The target is the S subunit of a bacterial restriction endonuclease, the kind of subunit that recognizes the DNA sequence in type I restriction systems.

Target sequence: MFSPLNALSQVFTAVVFRDQPPQEDPKGNVRALAIRDLVSSKPLQWHDLPRVAVQDKYLAHCLQPGDVVIPSRGDYYKAWLFPQAEEPVLPVGQLNVIRPSPSIDAGYLVWYLNLKATQAKISLMLTGSSIKALTKTSLVSLEIETPDLPRQRRIAELDQTTRRIRAIRHRLSELDDAEIAYVTSQLLRAGGAHA

The binder is a nanobody, numbered sequentially along its chain rather than by an antibody scheme.

Starting sequence: QVQLQESGGGLVQAGGSLRLSCAASRSVKNIYITNWYRQPPGMQRELVATINFDDSTDYADSVKGRFTISRDRARNTVYLQMNSLKPEDTGVYYCNALGRPRSSNRWRWYWGQGTQVTVSS

A model of the two together, with the target as the first chain:
Amino acid sequence: MFSPLNALSQVFTAVVFRDQPPQEDPKGNVRALAIRDLVSSKPLQWHDLPRVAVQDKYLAHCLQPGDVVIPSRGDYYKAWLFPQAEEPVLPVGQLNVIRPSPSIDAGYLVWYLNLKATQAKISLMLTGSSIKALTKTSLVSLEIETPDLPRQRRIAELDQTTRRIRAIRHRLSELDDAEIAYVTSQLLRAGGAHA
Amino acid sequence: QVQLQESGGGLVQAGGSLRLSCAASRSVKNIYITNWYRQPPGMQRELVATINFDDSTDYADSVKGRFTISRDRARNTVYLQMNSLKPEDTGVYYCNALGRPRSSNRWRWYWGQGTQVTVSS
Repeated sequence: MFSPLNALSQVFTAVVFRDQPPQEDPKGNVRALAIRDLVSSKPLQWHDLPRVAVQDKYLAHCLQPGDVVIPSRGDYYKAWLFPQAEEPVLPVGQLNVIRPSPSIDAGYLVWYLNLKATQAKISLMLTGSSIKALTKTSLVSLEIETPDLPRQRRIAELDQTTRRIRAIRHRLSELDDAEIAYVTSQLLRAGGAHA
Repeated sequence: QVQLQESGGGLVQAGGSLRLSCAASRSVKNIYITNWYRQPPGMQRELVATINFDDSTDYADSVKGRFTISRDRARNTVYLQMNSLKPEDTGVYYCNALGRPRSSNRWRWYWGQGTQVTVSS
């Protein structure tokens, strides 16, 4: 029922540049993903990541479809699925990359890692060290509840569908608010147009 | 349109061999990394083999020693030689490559359409 993450995936640490981190370059060959992009409360927009120029040898370290990324330091350890992108994305700095094996669905893994109960377990892994971090060694030992793949897929699909429905409802509410603001503004201007 | 084209799939008896090909179209200038994925019936797609720019390779444990990935740079084609095939190797095999299109100097991920491999017991 439970398996350590090490049995379900390969885990890699992100590239760390010793001298200067790569600077944003509109002609860059990759998009850069940094820890700051993962700690936002808003959904990560993979296609909005800044482009940077790196040596071609770093292309081997880019995310692959189905990879999961999670911060390796700080107070916030939300996991993110790299679903698919047309452009390569290079994870840089204080990040861990989880590459699932066939035994675990990537969407399920992201859902599981982001459960409040799982986040609480991750927090406990940080205590007792001299530097609070989610190291690769700690992360790979995390126990993951692993039902059969059909159940994993159903949970992942339900989670994704629910999040999509909520995003659509939120967008509709924003549009309604914008329409009401426009109409009330026009009414106010019409009533106040006397000098 | 089609940037990567897989071929070489088919029906084979257990213990047999197949050689899959992934040919990049002329619209792809350079290829840095090529992956082979497979999707078994009713399962998620899984990484099988990788060949990097420097010809270094990596394999899933389930195929190590039986499958070999290789590259013909002149033909811009990557091969997957599959030996000692098992029924568990049945699935759709997809080529996935990080390439640079002739129309841009930016690297992009490309996927093929897939080729069916069926291994009978």

The site combines a helix bearing the target's D56, L59 and A60 with loops around its P26, Q64, E86 and P88. The nanobody meets it with CDR1, CDR3 and part of its framework. Every structure and outcome here is computed, so treat the effects as plausible predictions that no experiment has checked.

The first candidate combines I33H and N35P in CDR1 with R100E in CDR3. The predicted complex appears far less stable than the starting design's, and no reliable pose emerges. I33 and N35 only graze the target, while R100 forms a salt bridge with the target's D56. Glutamate would put like charges together there, and proline may distort the binder's backbone, but the effects can't be separated.

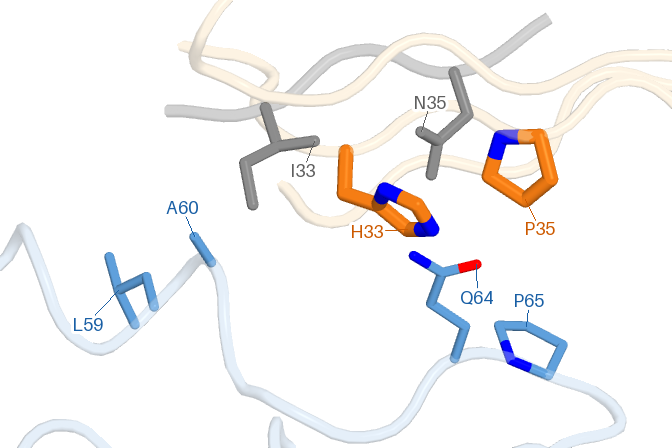
I33H and N35P near the target's L59, A60, Q64 and P65, with old side chains gray, new ones orange and target residues blue. In every panel, a dashed line is a polar contact in that particular model; only those that persist from model to model count as bonds in the text.

If the binder is edited by D58F in CDR2, it is predicted to bind about as strongly. Neither aspartate nor phenylalanine makes steady contact with the target, which probably explains the indifference. The starting design remains the running best.

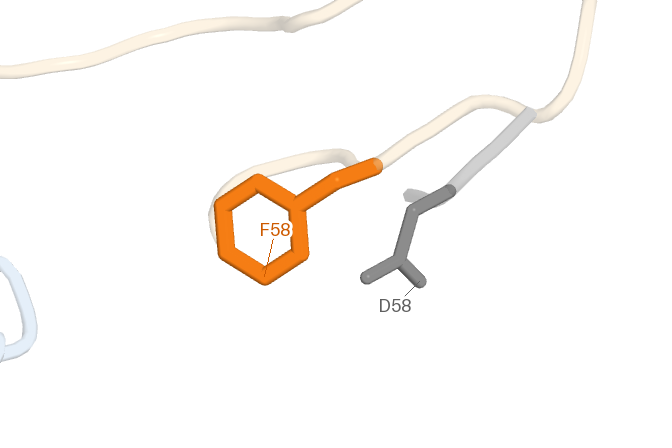
D58F, with no target residue close enough to draw.

The N35D, L98M and R100S variant is judged far worse in predicted binding, and the model cannot place it confidently. In the running best, CDR3's L98 rests against the target's L59 and P88. Methionine keeps that greasy character, whereas serine gives up the salt bridge to the target's D56 and aspartate adds a charge beside its Q64. Those two look the likelier culprits.

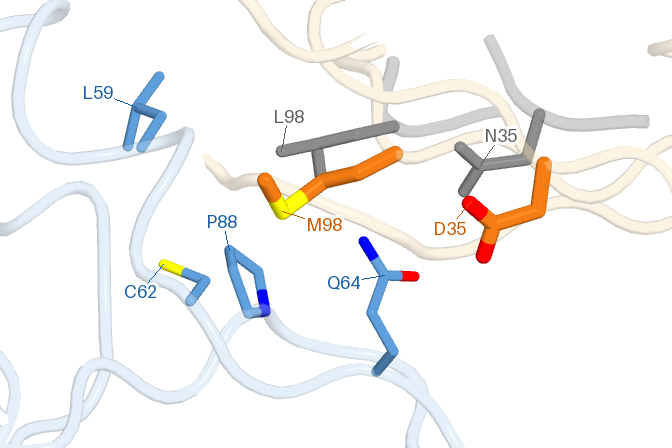
L98M and N35D near the target's L59, C62, Q64 and P88.

With R102Y and W107P installed in CDR3, the nanobody is expected to be a superior binder. Position 102 has no steady contact before or after. W107 lay against the target's L59 and P88, and proline sits against its N29 and L59, perhaps stiffening the loop too. Elsewhere, the binder's Y32 gains a hydrogen bond to D56, I33 takes over from it against A60, and D58 hydrogen-bonds to the target's Q10. The pair becomes the running best, with the credit undivided.

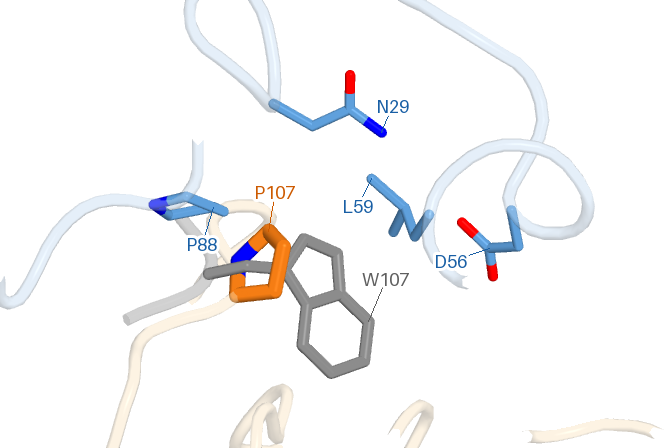
W107P beside the target's N29, D56, L59 and P88.

Carrying D58E and R108P, the modelled complex appears far less stable than the running best and has no dependable pose. CDR3's R108 had packed against the target's E86 and formed a salt bridge with it, which proline cannot do. The longer glutamate at 58 might also disturb the hydrogen bond to the target's Q10.

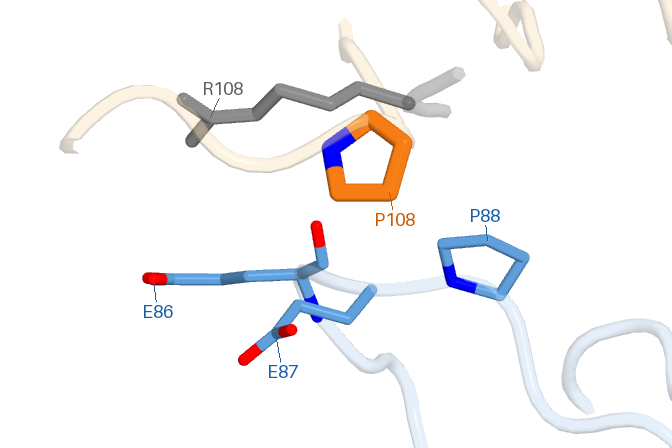
R108P beside the target's E86, E87 and P88.

Edited by N35S, D58I and P107Q, the binder is predicted to bind much less strongly, with its placement uncertain. Isoleucine cannot hydrogen-bond to the target's Q10, and glutamine puts a flexible polar chain where proline met N29 and L59. Serine shortens a residue that just brushes the target's Q64. Any of these could contribute.

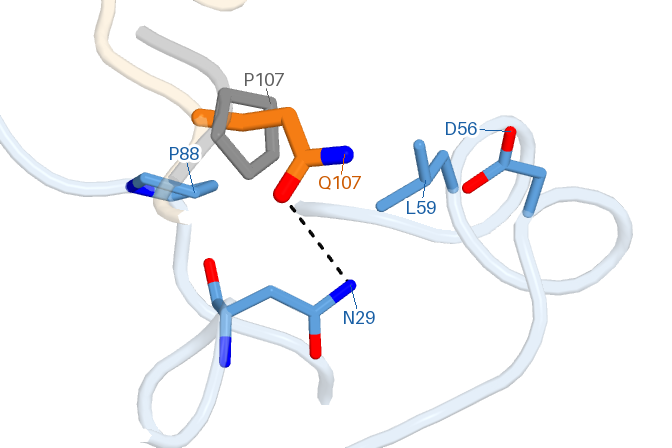
P107Q near the target's N29, D56, L59 and P88.

The I33L, F53L and L98Y variant comes out far worse in predicted binding, without a convincing pose. The binder's I33 had packed against the target's A60 and Q64, and L98 against its C62 and P88, while CDR2's F53 hardly reached A60. Tyrosine may be too bulky at 98, and even leucine changes the shape at 33.

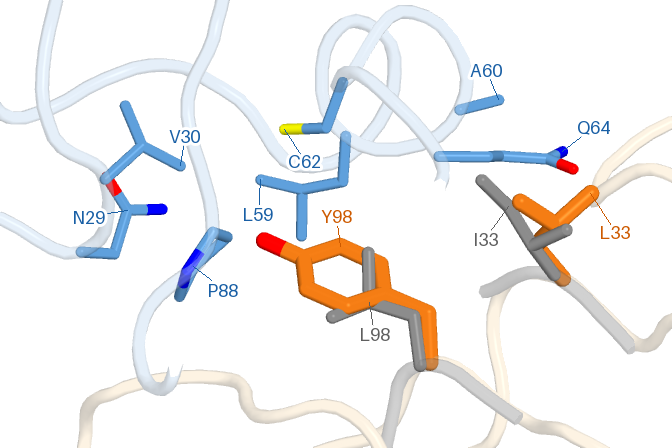
L98Y and I33L among the target's N29, V30, L59, A60, C62, Q64 and P88.

With L98G, R106N and W109N installed in CDR3, the model expects a far inferior binder and finds no trustworthy pose. R106 had hydrogen-bonded to the backbone of the target's P26 and G28. W109 had covered its Q64, P65 and E86, with a backbone-to-backbone hydrogen bond to E86. Shrinking both, while removing L98's side chain, probably strips away too much contact surface.

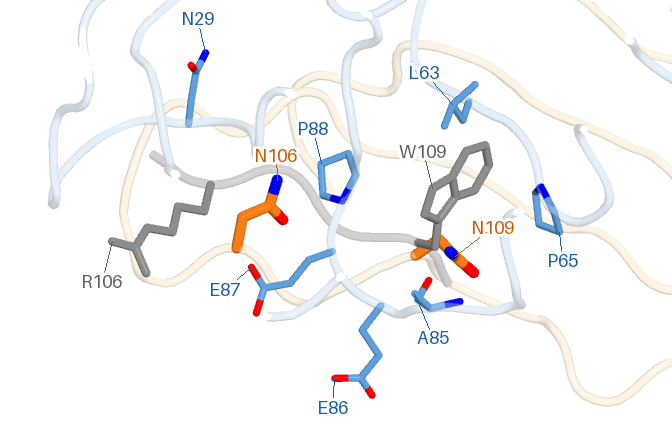
W109N and R106N laid onto the earlier design's pose, near the target's N29, L63, P65, A85, E86, E87 and P88.

Carrying Y32R in CDR1, the predicted complex appears far less stable, and the model loses confidence in the pose. The tyrosine had hydrogen-bonded to the target's D56 and packed against D56 and L59. Arginine might look like a natural partner for aspartate, but this single change suggests that the spot prefers an uncharged side chain that can lie against the leucine.

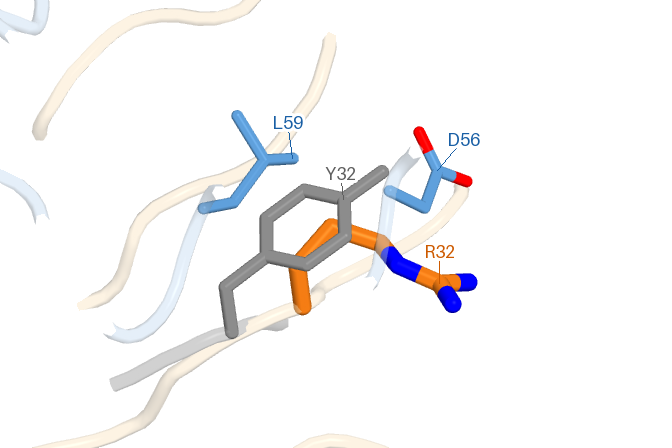
Y32R beside the target's D56 and L59.

If the binder takes L98H and R100N, it is expected to bind much less strongly, and its position is unresolved. Histidine brings polarity to the contact with the target's C62 and P88, and asparagine cannot keep the salt bridge to its D56. Either loss could matter.

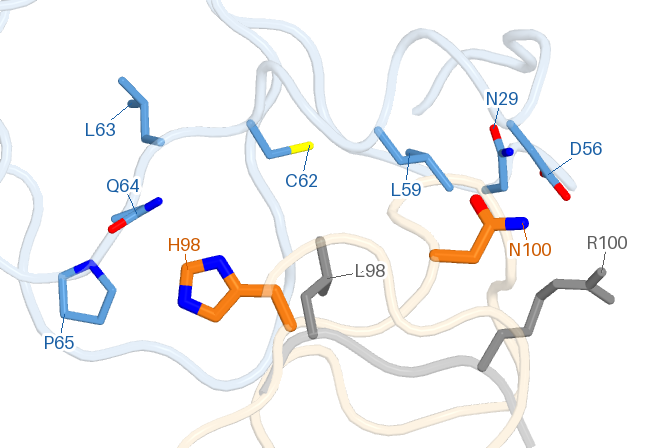
L98H and R100N laid onto the earlier design's pose, near the target's N29, D56, L59, C62, L63, Q64 and P65.

The K29S, Y32F and D58F variant is judged better in predicted binding. The binder's position 29, in CDR1, has no steady contact either way. F32 gives up the hydrogen bond to the target's D56 but still packs on D56 and L59, so the hydroxyl seems dispensable. F58 packs against the target's Q10 in place of a hydrogen bond, and the binder's R106 picks up the target's N29. D58F alone made no difference earlier, but it had nothing to touch then. All three changes join the running best.

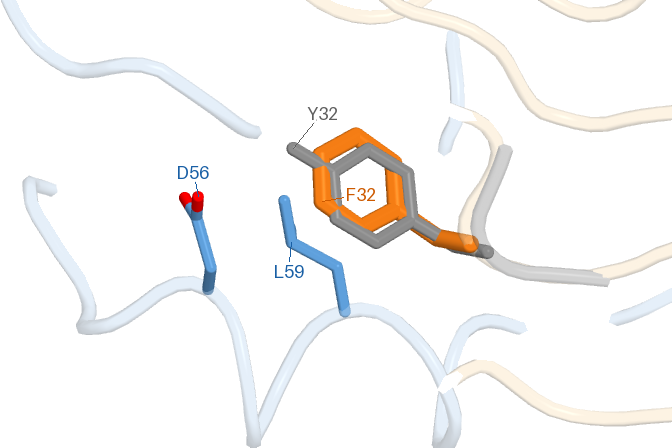
Y32F beside the target's D56 and L59.

With F32L, L98M and N105F installed, the nanobody is predicted to be a roughly equivalent binder. L32 barely reaches the target's L59, while M98 adds L59 to its contacts with C62 and P88. In CDR3, F105 trades a hydrogen bond to the backbone of the target's K27 for packing on that residue. The binder's F53 gains contact with D56, but N35 loses a hydrogen bond to Q64, and R106 and R108 lose some packing. Gains and losses may cancel, and the running best stays.

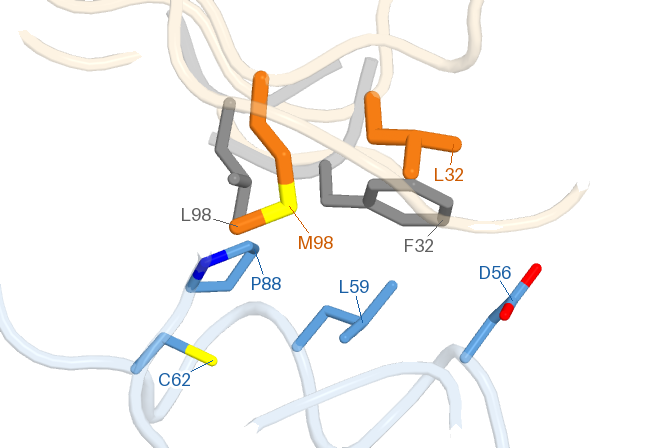
L98M and F32L near the target's D56, L59, C62 and P88.

Carrying N52Y in CDR2, the modelled complex appears more stable than the running best. Asparagine only skimmed the target's A60, whereas tyrosine hydrogen-bonds to R99 on a target strand. The longer side chain seems to reach a partner the short one could not. This change is carried forward, and since it comes alone, the gain is its own.

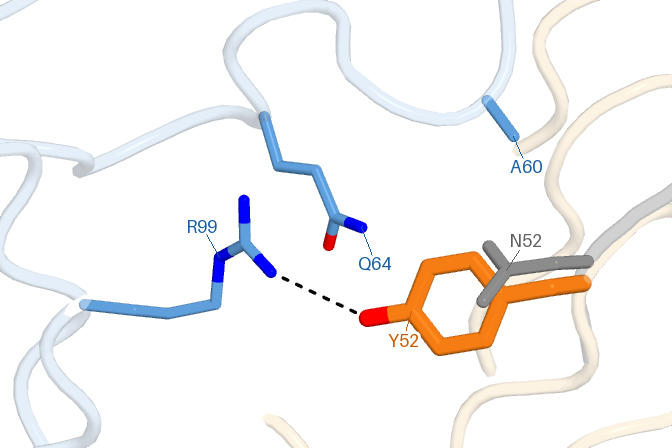
N52Y near the target's A60, Q64 and R99.

Edited by N30K in CDR1 and R106L, the binder is predicted to bind much less strongly. K30 forms a new salt bridge with the target's D56. L106, though, keeps only the contact with the target's N29, losing the packing on R51 and the hydrogen bonds to the P26 and G28 backbone. The binder's N105 also lets go of K27, and W109 of P88. The arginine's bonds probably outweigh its unfavorable closeness to the positive R51, although the lysine may share the blame.

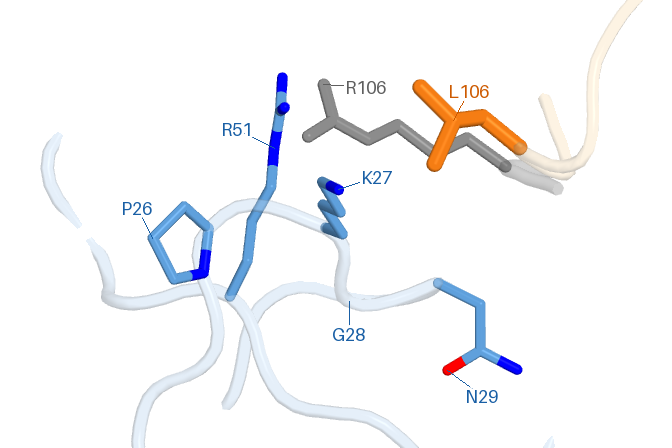
R106L beside the target's P26, K27, G28, N29 and R51.

The I33L and P107L variant is judged far worse in predicted binding, and no firm pose is found. Both positions stay hydrophobic, so shape or backbone preference may be the issue, either at 33 against the target's A60 and Q64 or at 107 against its N29 and L59. Size alone is a weak explanation at 107, which began as tryptophan.

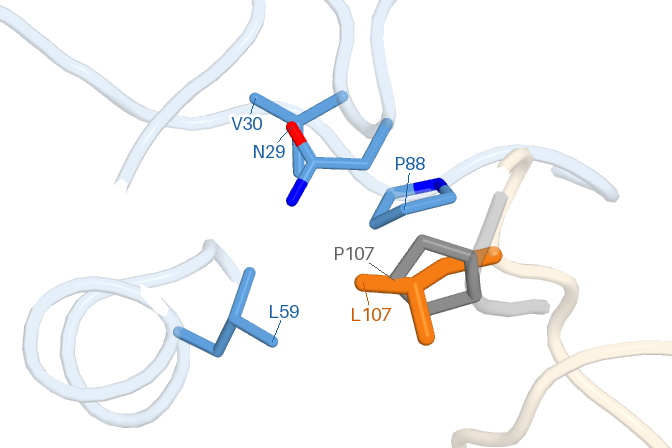
P107L near the target's N29, V30, L59 and P88.

With I33Y installed, the nanobody is expected to be a far inferior binder. Tyrosine still packs on the target's A60 and Q64 and adds a hydrogen bond to its L63 backbone, while the framework's W111 loses contact with the target's Q84. These contacts don't readily explain so large a drop, though the ring may fit less comfortably than isoleucine.

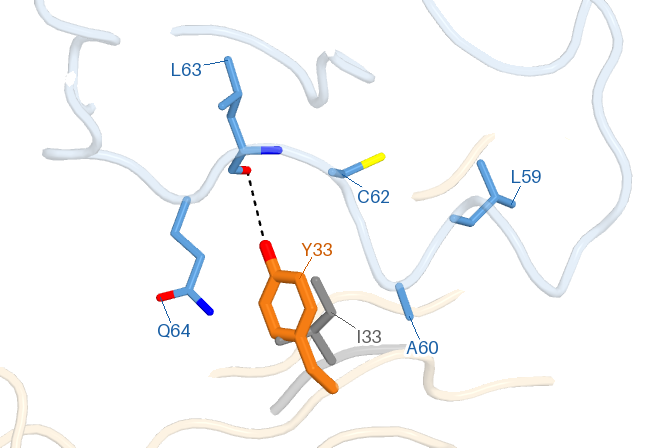
I33Y beside the target's L59, A60, C62, L63 and Q64.

The best design overall carries K29S, Y32F, N52Y, D58F, R102Y and W107P. Its predicted binding is far better than the starting design's, with moderate confidence in the interface.

Final sequence: QVQLQESGGGLVQAGGSLRLSCAASRSVSNIFITNWYRQPPGMQRELVATIYFDDSTFYADSVKGRFTISRDRARNTVYLQMNSLKPEDTGVYYCNALGRPYSSNRPRWYWGQGTQVTVSS

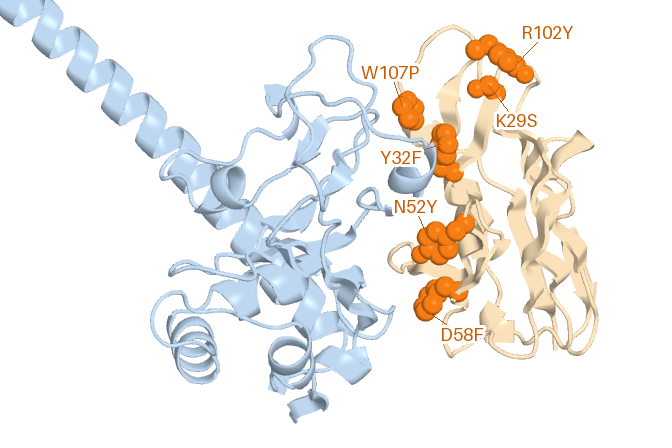
The final complex, with the target pale blue, the binder pale orange and side chains that differ from the start as orange spheres.

Against the target's helix, the predictions favor uncharged packing: phenylalanine at the binder's position 32, isoleucine at 33 and proline at 107, with leucine or perhaps methionine at 98 facing the target's C62 and P88. In CDR2 they favor tyrosine at 52 to reach the target's R99, and accept phenylalanine at 58 against its Q10.

They also favor keeping the binder's R100 and R108 opposite the target's D56 and E86, R106 against its P26 to G28 loop, N35 at its Q64, and W109 across Q64, P65, E86 and P88, although these were only changed in combination. The clearest things to avoid are arginine at 32 and tyrosine at 33. Candidates that remove those CDR3 arginines, or put glycine, histidine or tyrosine at 98, also fare poorly in the model, and a new salt bridge or hydrogen bond does not by itself make a better predicted binder.